The nanobody covered a largely acidic surface of a universal stress protein from Halobacteria. That surface comprised a strand and loop where aromatic side chains lie among carboxylates, a glycine-containing loop leading into a helix, and a nearby patch of serines and glycines.

Target sequence: MYRVVLAIDGVEDRTRRAVSAVADLPEANAEVAVTILNVFEEFDAIDDSGGRVKSSDLFENYETPSSVELAQDLLDQHDIEWTFKREHGDPAEIILNTASDVDADAIVMAPGSRSPVGKVLFGSVTQGVLLDADQPVIVA

Starting nanobody (VHH): EVQLVESGGGLVQAGGSLRLFCAASGFTVEDYVMAWLRQAPGKRREWVALISSGAFTAYADSVKDRFTISRDNAKNTVSLQMNSLKPEDTAIYFCARLSKSGDNLWGQGTQVTVSS

Computed backbone of the complex, before any changes:
């Protein structure tokens, strides 16, 4: 079984591109198993008036984004088996650690936003994964 | 120079709408968690909405379903669409770049006043 970590953020266009890349793998419905990974980014902020915004407080009430449901629906349409994992932390670090933990054969992710002129812009998460991954990284 | 500049504040009648803008320079908004906070007279600054680097959004309960945070990465801006405004929404609204080390960047704020 070819194991894929599918890193999904909150953007549906990126989700569709990433799932399409998985579905295009040879014999995907029979030979591919997907771990859908959604990472809630870690932060801890204190303003100068004593207010605080902590990601850990928000993560407890964090609703799974609709993009994850979209990924699940699209994978189901292709008869591709999946499990879902959500984590809280540094996205690049969590993606890399998850790929190691599940003994993944590949990481699939979509690039960051596109500019108005259509150029693909790599965000810091994609760059961090590309620099340190031990597995092939498919950038959809 | 790293900075955030808010705009779009003003006076609006209850039930009305207003859109705030936050222009960032010196860094890329897509790489950070960006947030809107507000401070009403005599109150602590409270968070309102945030958008993560992965485009996840979260809202304070008091504004959920009325406010929408969005990001335009090409213009390097974050905005807050505020609908169905109430007098309780009257505050100075601040744009912020949040960090896990607590070294946040703040704008100067823009006043929103909702009249009854």
């Amino acid at each position: 079984m070819y194991r894929v970590v599918l890193a999904i953020d909150g953007v549906e266009d990126r989700t569709r591109r990433a799932v399409s890349a998985v579905a295009d793998l040879p014999e995907a419905n029979a030979e591919v198993a997907v771990t859908i990974l959604n990472v809630f980014e870690e932060f801890d902020a204190i303003d100068d008036s004593g207010g605080r915004v902590k990601s850990s407080d928000l993560f407890e009430n964090y609703e799974t984004p609709s993009s994850v449901e979209l990924a699940q629906d699209l994978l189901d349409q292709h008869d591709i088996e999946w499990t879902f994992k959500r984590e809280h932390g540094d996205p690049a670090e969590i993606i890399l650690n998850t790929a190691s933990d599940v003994d993944a054969d590949a990481i699939v992710m979509a690039p960051g936003s596109r500019s108005p002129v259509g150029k693909v812009l790599f965000g810091s998460v994609t760059q961090g994964v590309l620099l340190d991954a031990d597995q092939p990284v498919i950038v959809a | 120079e790293v900075q955030l500049v808010e705009s779009g504040g003003g006076l609006v009648q209850a039930g009305g709408s207003l859109r705030l803008f936050c222009a960032a320079s010196g860094f890329t908004v897509e790489d950070y968690v960006m947030a809107w906070l507000r401070q009403a007279p005599g109150k602590r600054r409270e968070w309102v909405a945030l958008i993560s680097s992965g485009a996840f959004t979260a809202y304070a309960d008091s504004v959920k379903d009325r406010f929408t945070i969005s990001r335009d990465n090409a213009k390097n801006t974050v905005s807050l669409q505020m609908n169905s405004l109430k007098p309780e929404d009257t505050a100075i609204y601040f744009c912020a770049r949040l960090s896990k080390s607590g070294d946040n960047l703040w704008g100067q704020g823009t006043q929103v006043t909702v009249s009854s």

Every structure and binding outcome here was computed, and none was measured. Residues are numbered sequentially along each chain, without an antibody numbering scheme.

At the start, the binder's CDR1 reached target Arg14, Ser113 and Ser124, CDR2 lay over target Asp9 and Gly10, and CDR3 ran along target Phe43 to Ala45. Each variant was built on the incumbent, the best design so far, and compared with it.

## G54R and A58T

The first variant combined G54R and A58T in CDR2 and was predicted to improve binding. Binder Gly54 had offered only a backbone hydrogen bond to target Gly10. Arg54 kept it, lay against target Asp9, Pro91 and Val125, and hydrogen-bonded to the backbone of target Ala7. Binder Thr58 grazed target Phe40 and Tyr62, where alanine had made no lasting contact, while binder Lys100 lost its salt bridge to target Asp90.

A long, positive side chain plausibly suited this partly acidic, partly nonpolar recess, though its contribution was not isolated. Both substitutions were carried forward.

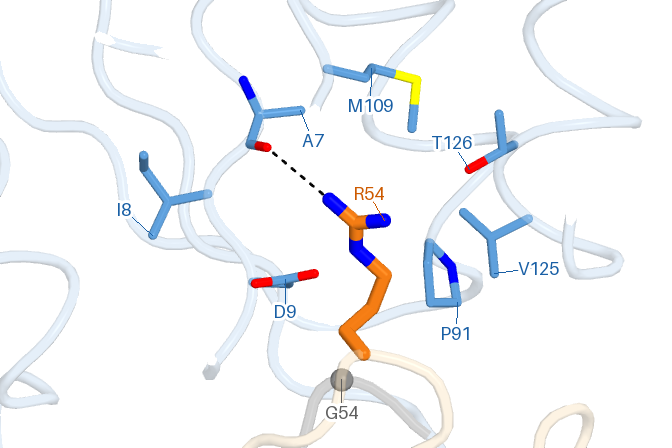
G54R near target Ala7, Asp9, Pro91 and Val125, with the old side chain in gray, the new one in orange and target residues in blue. In every panel, a dashed line is a polar contact in that particular model; the description keeps to bonds found in a majority of the models.

## D31N and R54Y

With D31N in CDR1 and R54Y in CDR2, the modelled interaction got weaker. Binder Asn31 reproduced the aspartate's hydrogen bonds to target Ser124. Binder Tyr54 rested against target Ile8, Asp9 and Val125 but lacked the arginine's bond to the target Ala7 backbone and its contact with Pro91. Those losses, along with the missing positive charge, made position 54 the likelier cause.

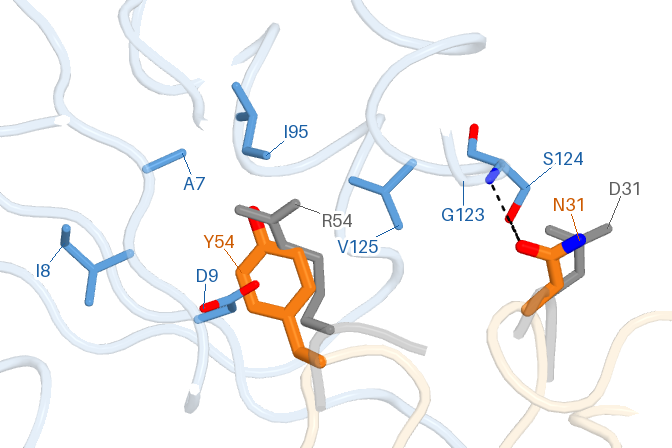
R54Y and D31N with target Ala7, Ile8, Asp9, Ser124 and Val125.

## F56L and S99T

F56L in CDR2, paired with S99T in CDR3, was disfavored by the calculation. Binder Leu56 covered much the same patch as phenylalanine, trading target Ile8 for Tyr62, and binder Thr99 kept the backbone bond to target Asp44. Elsewhere, hydrogen bonds from binder Arg54 to target Ala7 and from binder Gly102 to target Asp44 disappeared. Leucine may have filled the site less well while offering no polar bonds in return.

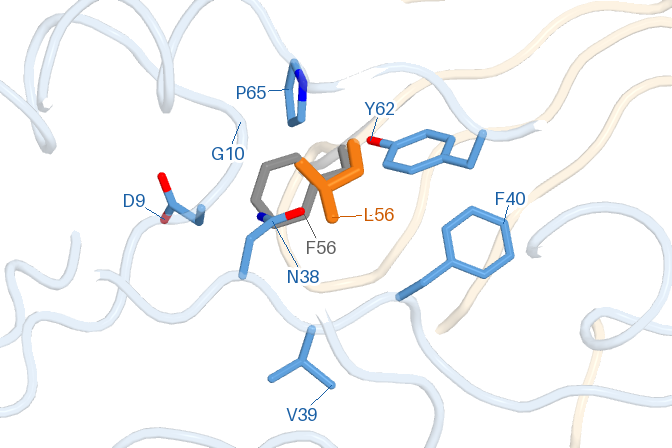
F56L beside target Asp9, Gly10, Asn38, Tyr62 and Pro65.

## S53G and L98I

The predicted effect of S53G in CDR2 and L98I in CDR3 was strongly negative. Binder Ser53 had hydrogen-bonded to target Glu41 through both backbone and side chain, and binder Leu98 had rested on target Phe43 and Ala45. The variant could not be placed reliably, so its contacts were unknown. Removing the hydroxyl or moving the hydrophobic branch nearer the backbone could each have been costly.

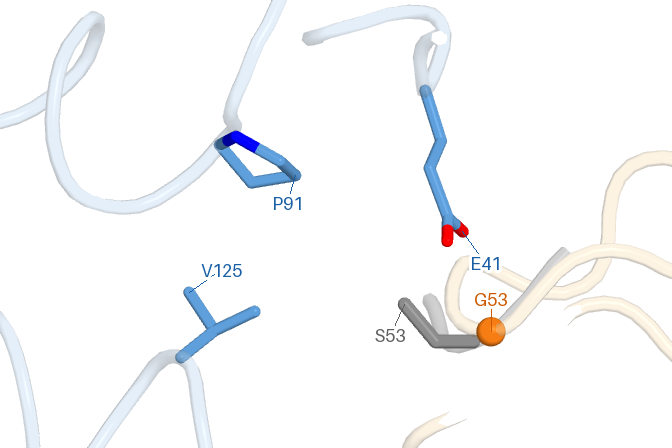
S53G with target Glu41, Pro91 and Val125.

## A55G and F56D

The adjacent CDR2 substitutions A55G and F56D were predicted to impair binding greatly. Binder Ala55 had touched target Gly10, and binder Phe56 had spanned target Ile8 to Gly10, Asn38 and Pro65. No dependable arrangement of the complex emerged. Glycine may have loosened the loop, while aspartate replaced a broad ring with a negative charge near target Asp9.

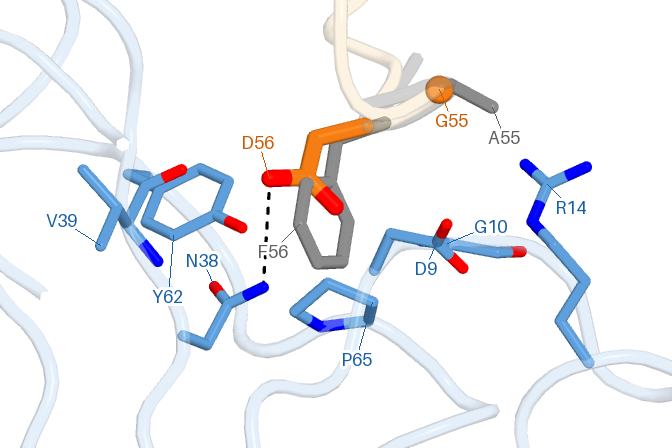
F56D and A55G near target Asp9, Gly10, Asn38 and Pro65.

## S52R and K100R

The variant carrying S52R in CDR2 and K100R in CDR3 was far inferior by the score. Binder Ser52 had only brushed target Glu41, and binder Lys100 had lain against target Glu42. Arginine might seem a natural partner for either glutamate, but the variant's position on the target was uncertain. Crowding at position 52 was one possible explanation.

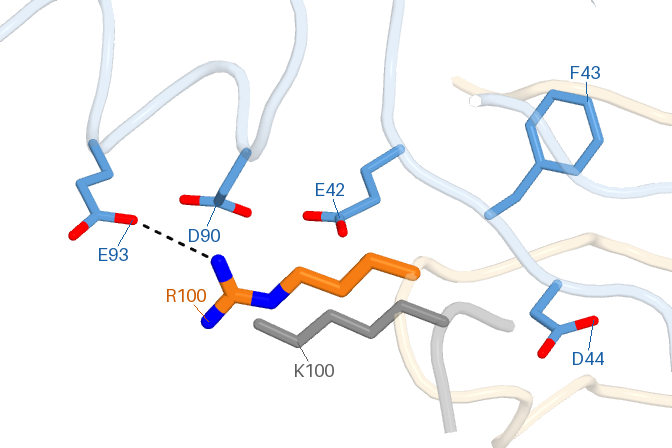
K100R with target Glu42, Phe43, Asp44, Asp90 and Glu93.

## D31Y and K100R

When D31Y in CDR1 accompanied K100R, the modelled interaction became much weaker. Binder Asp31 had hydrogen-bonded to the backbone and side chain of target Ser124, a close fit that a bulky ring might not reproduce. No trustworthy geometry was available to check this. K100R, beside target Glu42, had now appeared in two poor variants, but never alone.

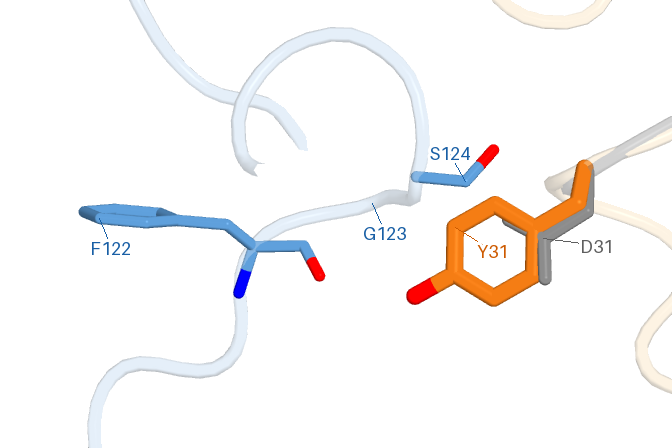
D31Y near target Phe122, Gly123 and Ser124, with the variant laid onto the earlier design's pose.

## V33P and L98Y

V33P in CDR1 together with L98Y in CDR3 had a negative predicted effect. Binder Val33 and Leu98 had both leaned on target Phe43, with the valine also meeting target Glu41 and the leucine target Ala45. The new contacts could not be established. Proline's backbone constraint or tyrosine's bulk may have disturbed this nonpolar cluster.

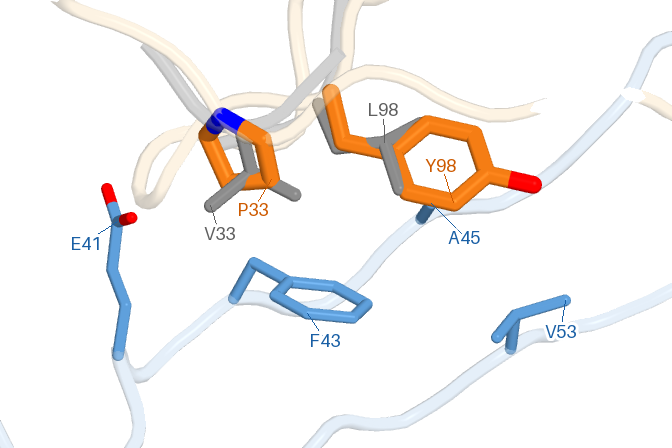
L98Y and V33P with target Glu41, Phe43, Ala45 and Val53.

## D31S and L98K

The calculation heavily disfavored D31S in CDR1 combined with L98K in CDR3. The variant had no well-defined placement, so it was unclear whether binder Ser31 could replace the aspartate's bonds to target Ser124. Binder Lys98 put a charge where leucine had covered target Phe43 and Ala45. Together with the isoleucine and tyrosine variants, this suggested that both leucine's shape and its nonpolar character mattered.

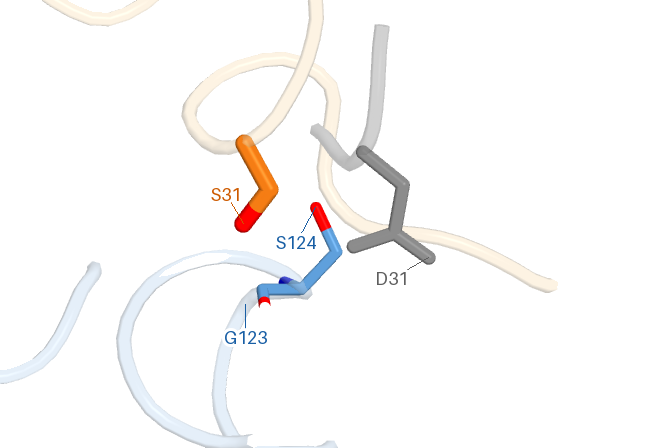
D31S beside target Gly123 and Ser124.

## A55D and N104S

With A55D in CDR2 and N104S in CDR3, the modelled interaction got stronger. Binder Ala55 had simply touched target Gly10, whereas Asp55 lay against target Val11 and formed a salt bridge with target Arg14. It also came close to the like charge of target Asp9. Binder Ser104 made lighter contact with target Ala45 than asparagine had.

Pairing with a positive residue on this acidic surface probably outweighed the repulsion, although the substitutions were not separated. This variant became the incumbent.

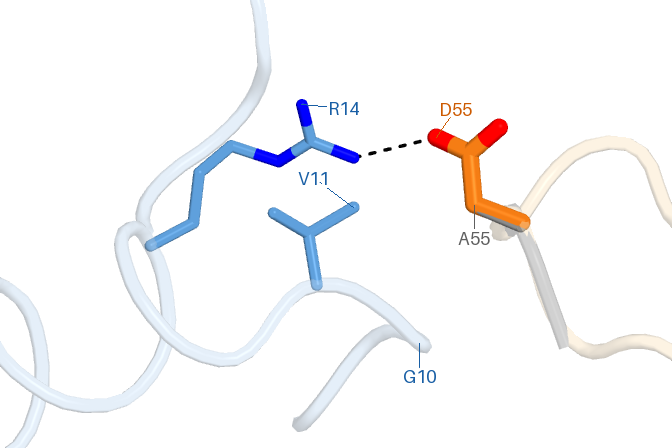
A55D with target Gly10, Val11 and Arg14.

## R54G and S104L

R54G in CDR2 and S104L in CDR3 were predicted to impair binding severely. Returning to glycine removed the binder side chain that had reached target Ala7, Asp9, Pro91 and Val125, while leucine added bulk where binder Ser104 had skimmed target Ala45. The complex was too uncertain to inspect. The outcome was consistent with an important role for binder Arg54, though the leucine may have contributed.

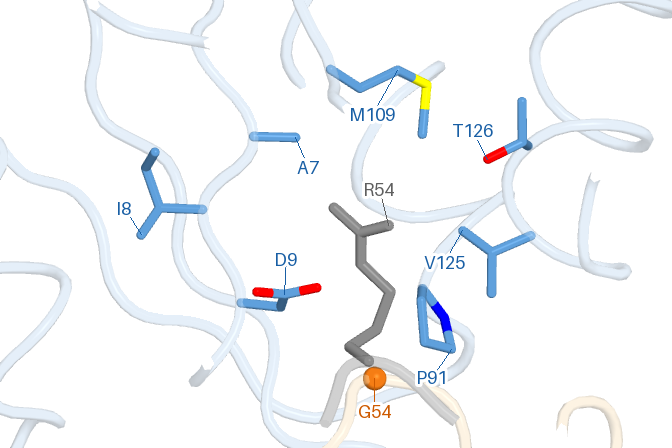
R54G near target Ala7, Asp9, Pro91 and Val125.

## F56D and G102S

Combining F56D in CDR2 with G102S in CDR3 gave a variant that was inferior by the score. Binder Asp56 hydrogen-bonded to target Asn38 and the Gly10 backbone but gave up the ring's contacts with target Ile8 and Pro65. Binder Ser102 lost the glycine's faint contact with target Asp44.

Binder Arg54 gained a salt bridge to target Asp9 but lost its bond to Ala7. Binder Asp31 also released the target Ser124 backbone, and binder Trp47 left target Val53. The new polar bonds apparently did not repay these losses and the added negative charge against target Asp9.

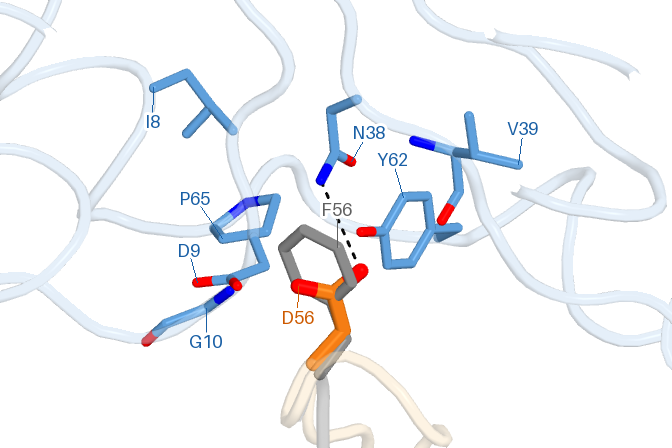
F56D with target Ile8, Asp9, Gly10, Asn38 and Pro65.

## F56Q and S99T

F56Q in CDR2 with S99T in CDR3 was favored by the calculation. In place of the ring's broad nonpolar contact, binder Gln56 hydrogen-bonded to target Asn38, Tyr62 and the Val39 backbone while still touching Asp9. Binder Thr99 preserved the backbone bond to target Asp44.

Binder Arg54 exchanged its bond to target Ala7 for a backbone-mediated one to target Arg14, and binder Trp106 gained a bond to the target Ile46 backbone. Binder Asp55 no longer crowded target Asp9, though binder Trp47 lost target Val53.

A neutral amide seemed to offer the polar bonding that leucine lacked, without aspartate's charge. S99T had also appeared in a poorer variant, so glutamine was the likelier source of the gain. Both substitutions entered the incumbent.

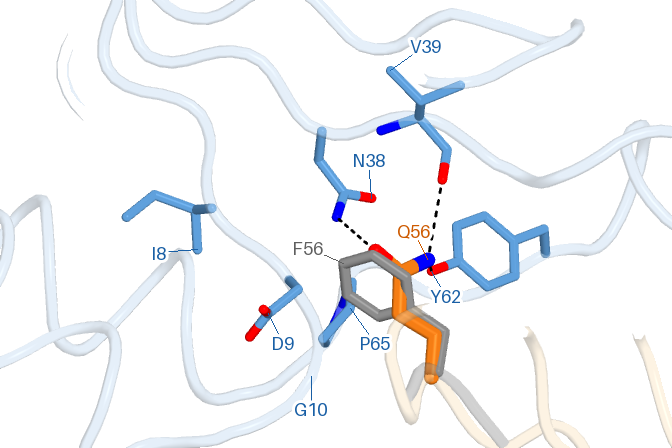
F56Q with target Asp9, Asn38, Val39 and Tyr62.

## R54Q and T58V

For R54Q and T58V, both in CDR2, the predicted effect was negative. Binder Gln54 kept the backbone bond to target Gly10 and touched target Pro91 and Val125, but lost the arginine's contacts with target Asp9 and Arg14. Binder Val58 sat more firmly on target Phe40 and Tyr62 than threonine had, and binder Trp47 regained target Val53.

However, binder Gln56 slipped off target Asp9, and binder Asp55 again approached that carboxylate. Arginine's charge may have been easing the meeting of these two aspartates.

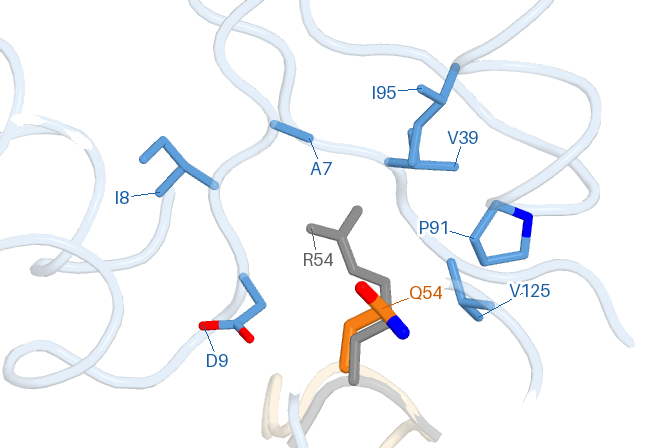
R54Q near target Asp9, Pro91 and Val125.

## S53V and D55Y

The CDR2 pair S53V and D55Y made the modelled interaction far weaker. Valine lacked the hydroxyl that binder Ser53 had offered target Glu41, and tyrosine could not reproduce the salt bridge from binder Asp55 to target Arg14. The binder's placement was unresolved, leaving either loss a plausible cause.

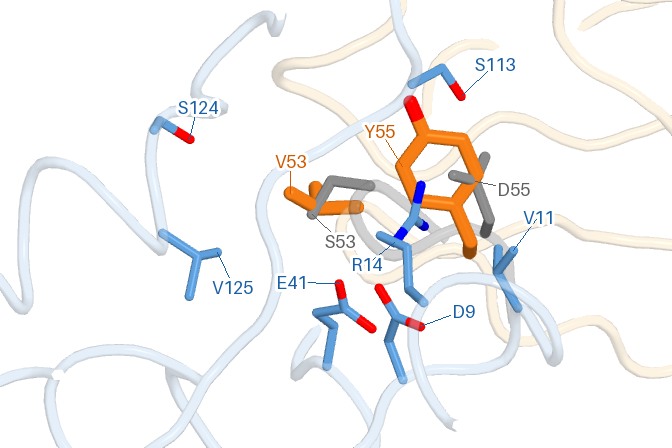
D55Y and S53V with target Asp9, Val11, Arg14 and Glu41.

## D31L and K100Y

D31L in CDR1 and K100Y in CDR3 were strongly disfavored by the calculation. Binder Asp31 by then only grazed target Ser124, and Leu31 found no persistent partner. Binder Tyr100 lay against target Glu42 and Phe43 but forfeited the lysine's salt bridge to Glu42. Losing that charge pair and exposing a hydrophobic leucine may both have hurt.

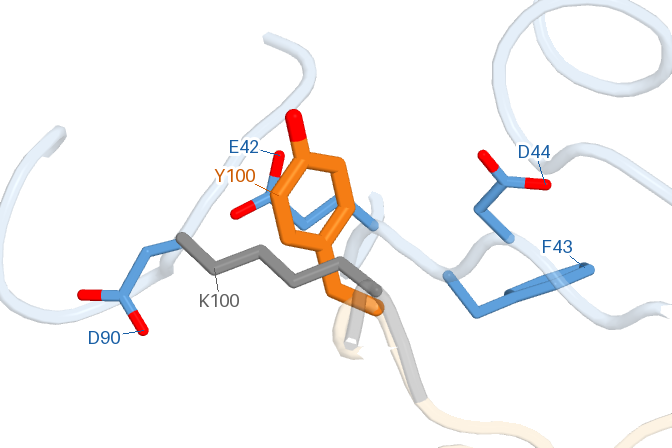
K100Y beside target Glu42, Phe43, Asp44 and Asp90.

## E30Y and T58R

The variant with E30Y in CDR1 and T58R in CDR2 was markedly inferior by the score. Binder Glu30 had hydrogen-bonded to target Ser113, whereas Tyr30 bonded to the backbones of target Gly112 and Ser113 and rested on Gly112 and Gly123. Binder Arg58 brushed target Tyr62 but no longer Phe40, and binder Trp106 lost its bond to target Ile46. These modest changes did not explain so large a drop.

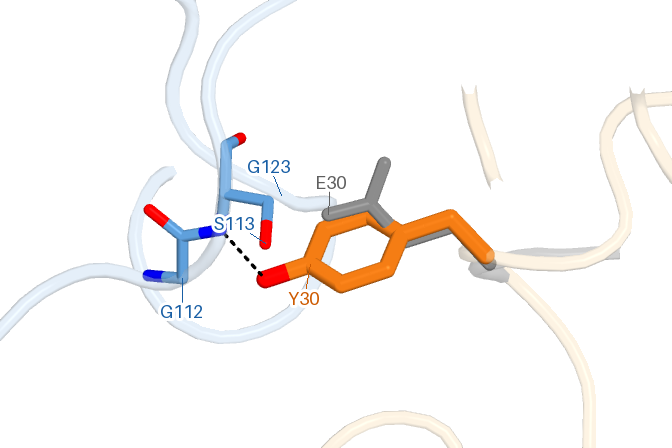
E30Y with target Gly112, Ser113 and Gly123.

## The resulting design

The best design overall carried G54R, A55D, F56Q, A58T, S99T and N104S. It was predicted to bind far better than the starting nanobody, with moderate confidence in the modelled interface.

Final sequence: EVQLVESGGGLVQAGGSLRLFCAASGFTVEDYVMAWLRQAPGKRREWVALISSRDQTTYADSVKDRFTISRDNAKNTVSLQMNSLKPEDTAIYFCARLTKSGDSLWGQGTQVTVSS

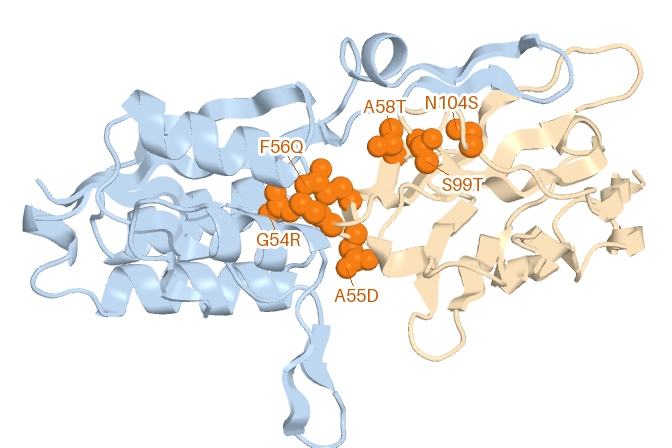
The whole final complex, with the target in pale blue, the binder in pale orange and side chains that differ from the start as orange spheres.

## What the target wants

The predictions favored a precise run of polar binder residues in CDR2. Ser53 supplied a small hydrogen-bond donor for target Glu41, and Arg54 a long, positive side chain across target Asp9 and Val125. Asp55 provided a negative partner for target Arg14, and Gln56 a neutral amide for target Asn38, Val39 and Tyr62.

Around target Phe43, the favored designs kept the binder's aliphatic Val33, Leu50 and Leu98. Binder Lys100 paired with target Glu42, the backbone at binder position 99 bonded to target Asp44, and binder Glu30 bonded to target Ser113. The framework extended the interface, with binder Trp47 on target Leu58, Trp106 on target Ile46 and Asp47, and Arg45 and Lys64 pairing with target Asp48 and Glu63.

The calculations argued against removing the binder's hydroxyl at 53 or positive charge at 54, placing aspartate at 56, or replacing Leu98 or Lys100. Variants with added bulk at binder positions 30, 31, 52 or 55 also fared poorly, and extra contacts alone did not ensure better predicted binding. Because every substitution came with a partner, these preferences remain inferences about individual positions.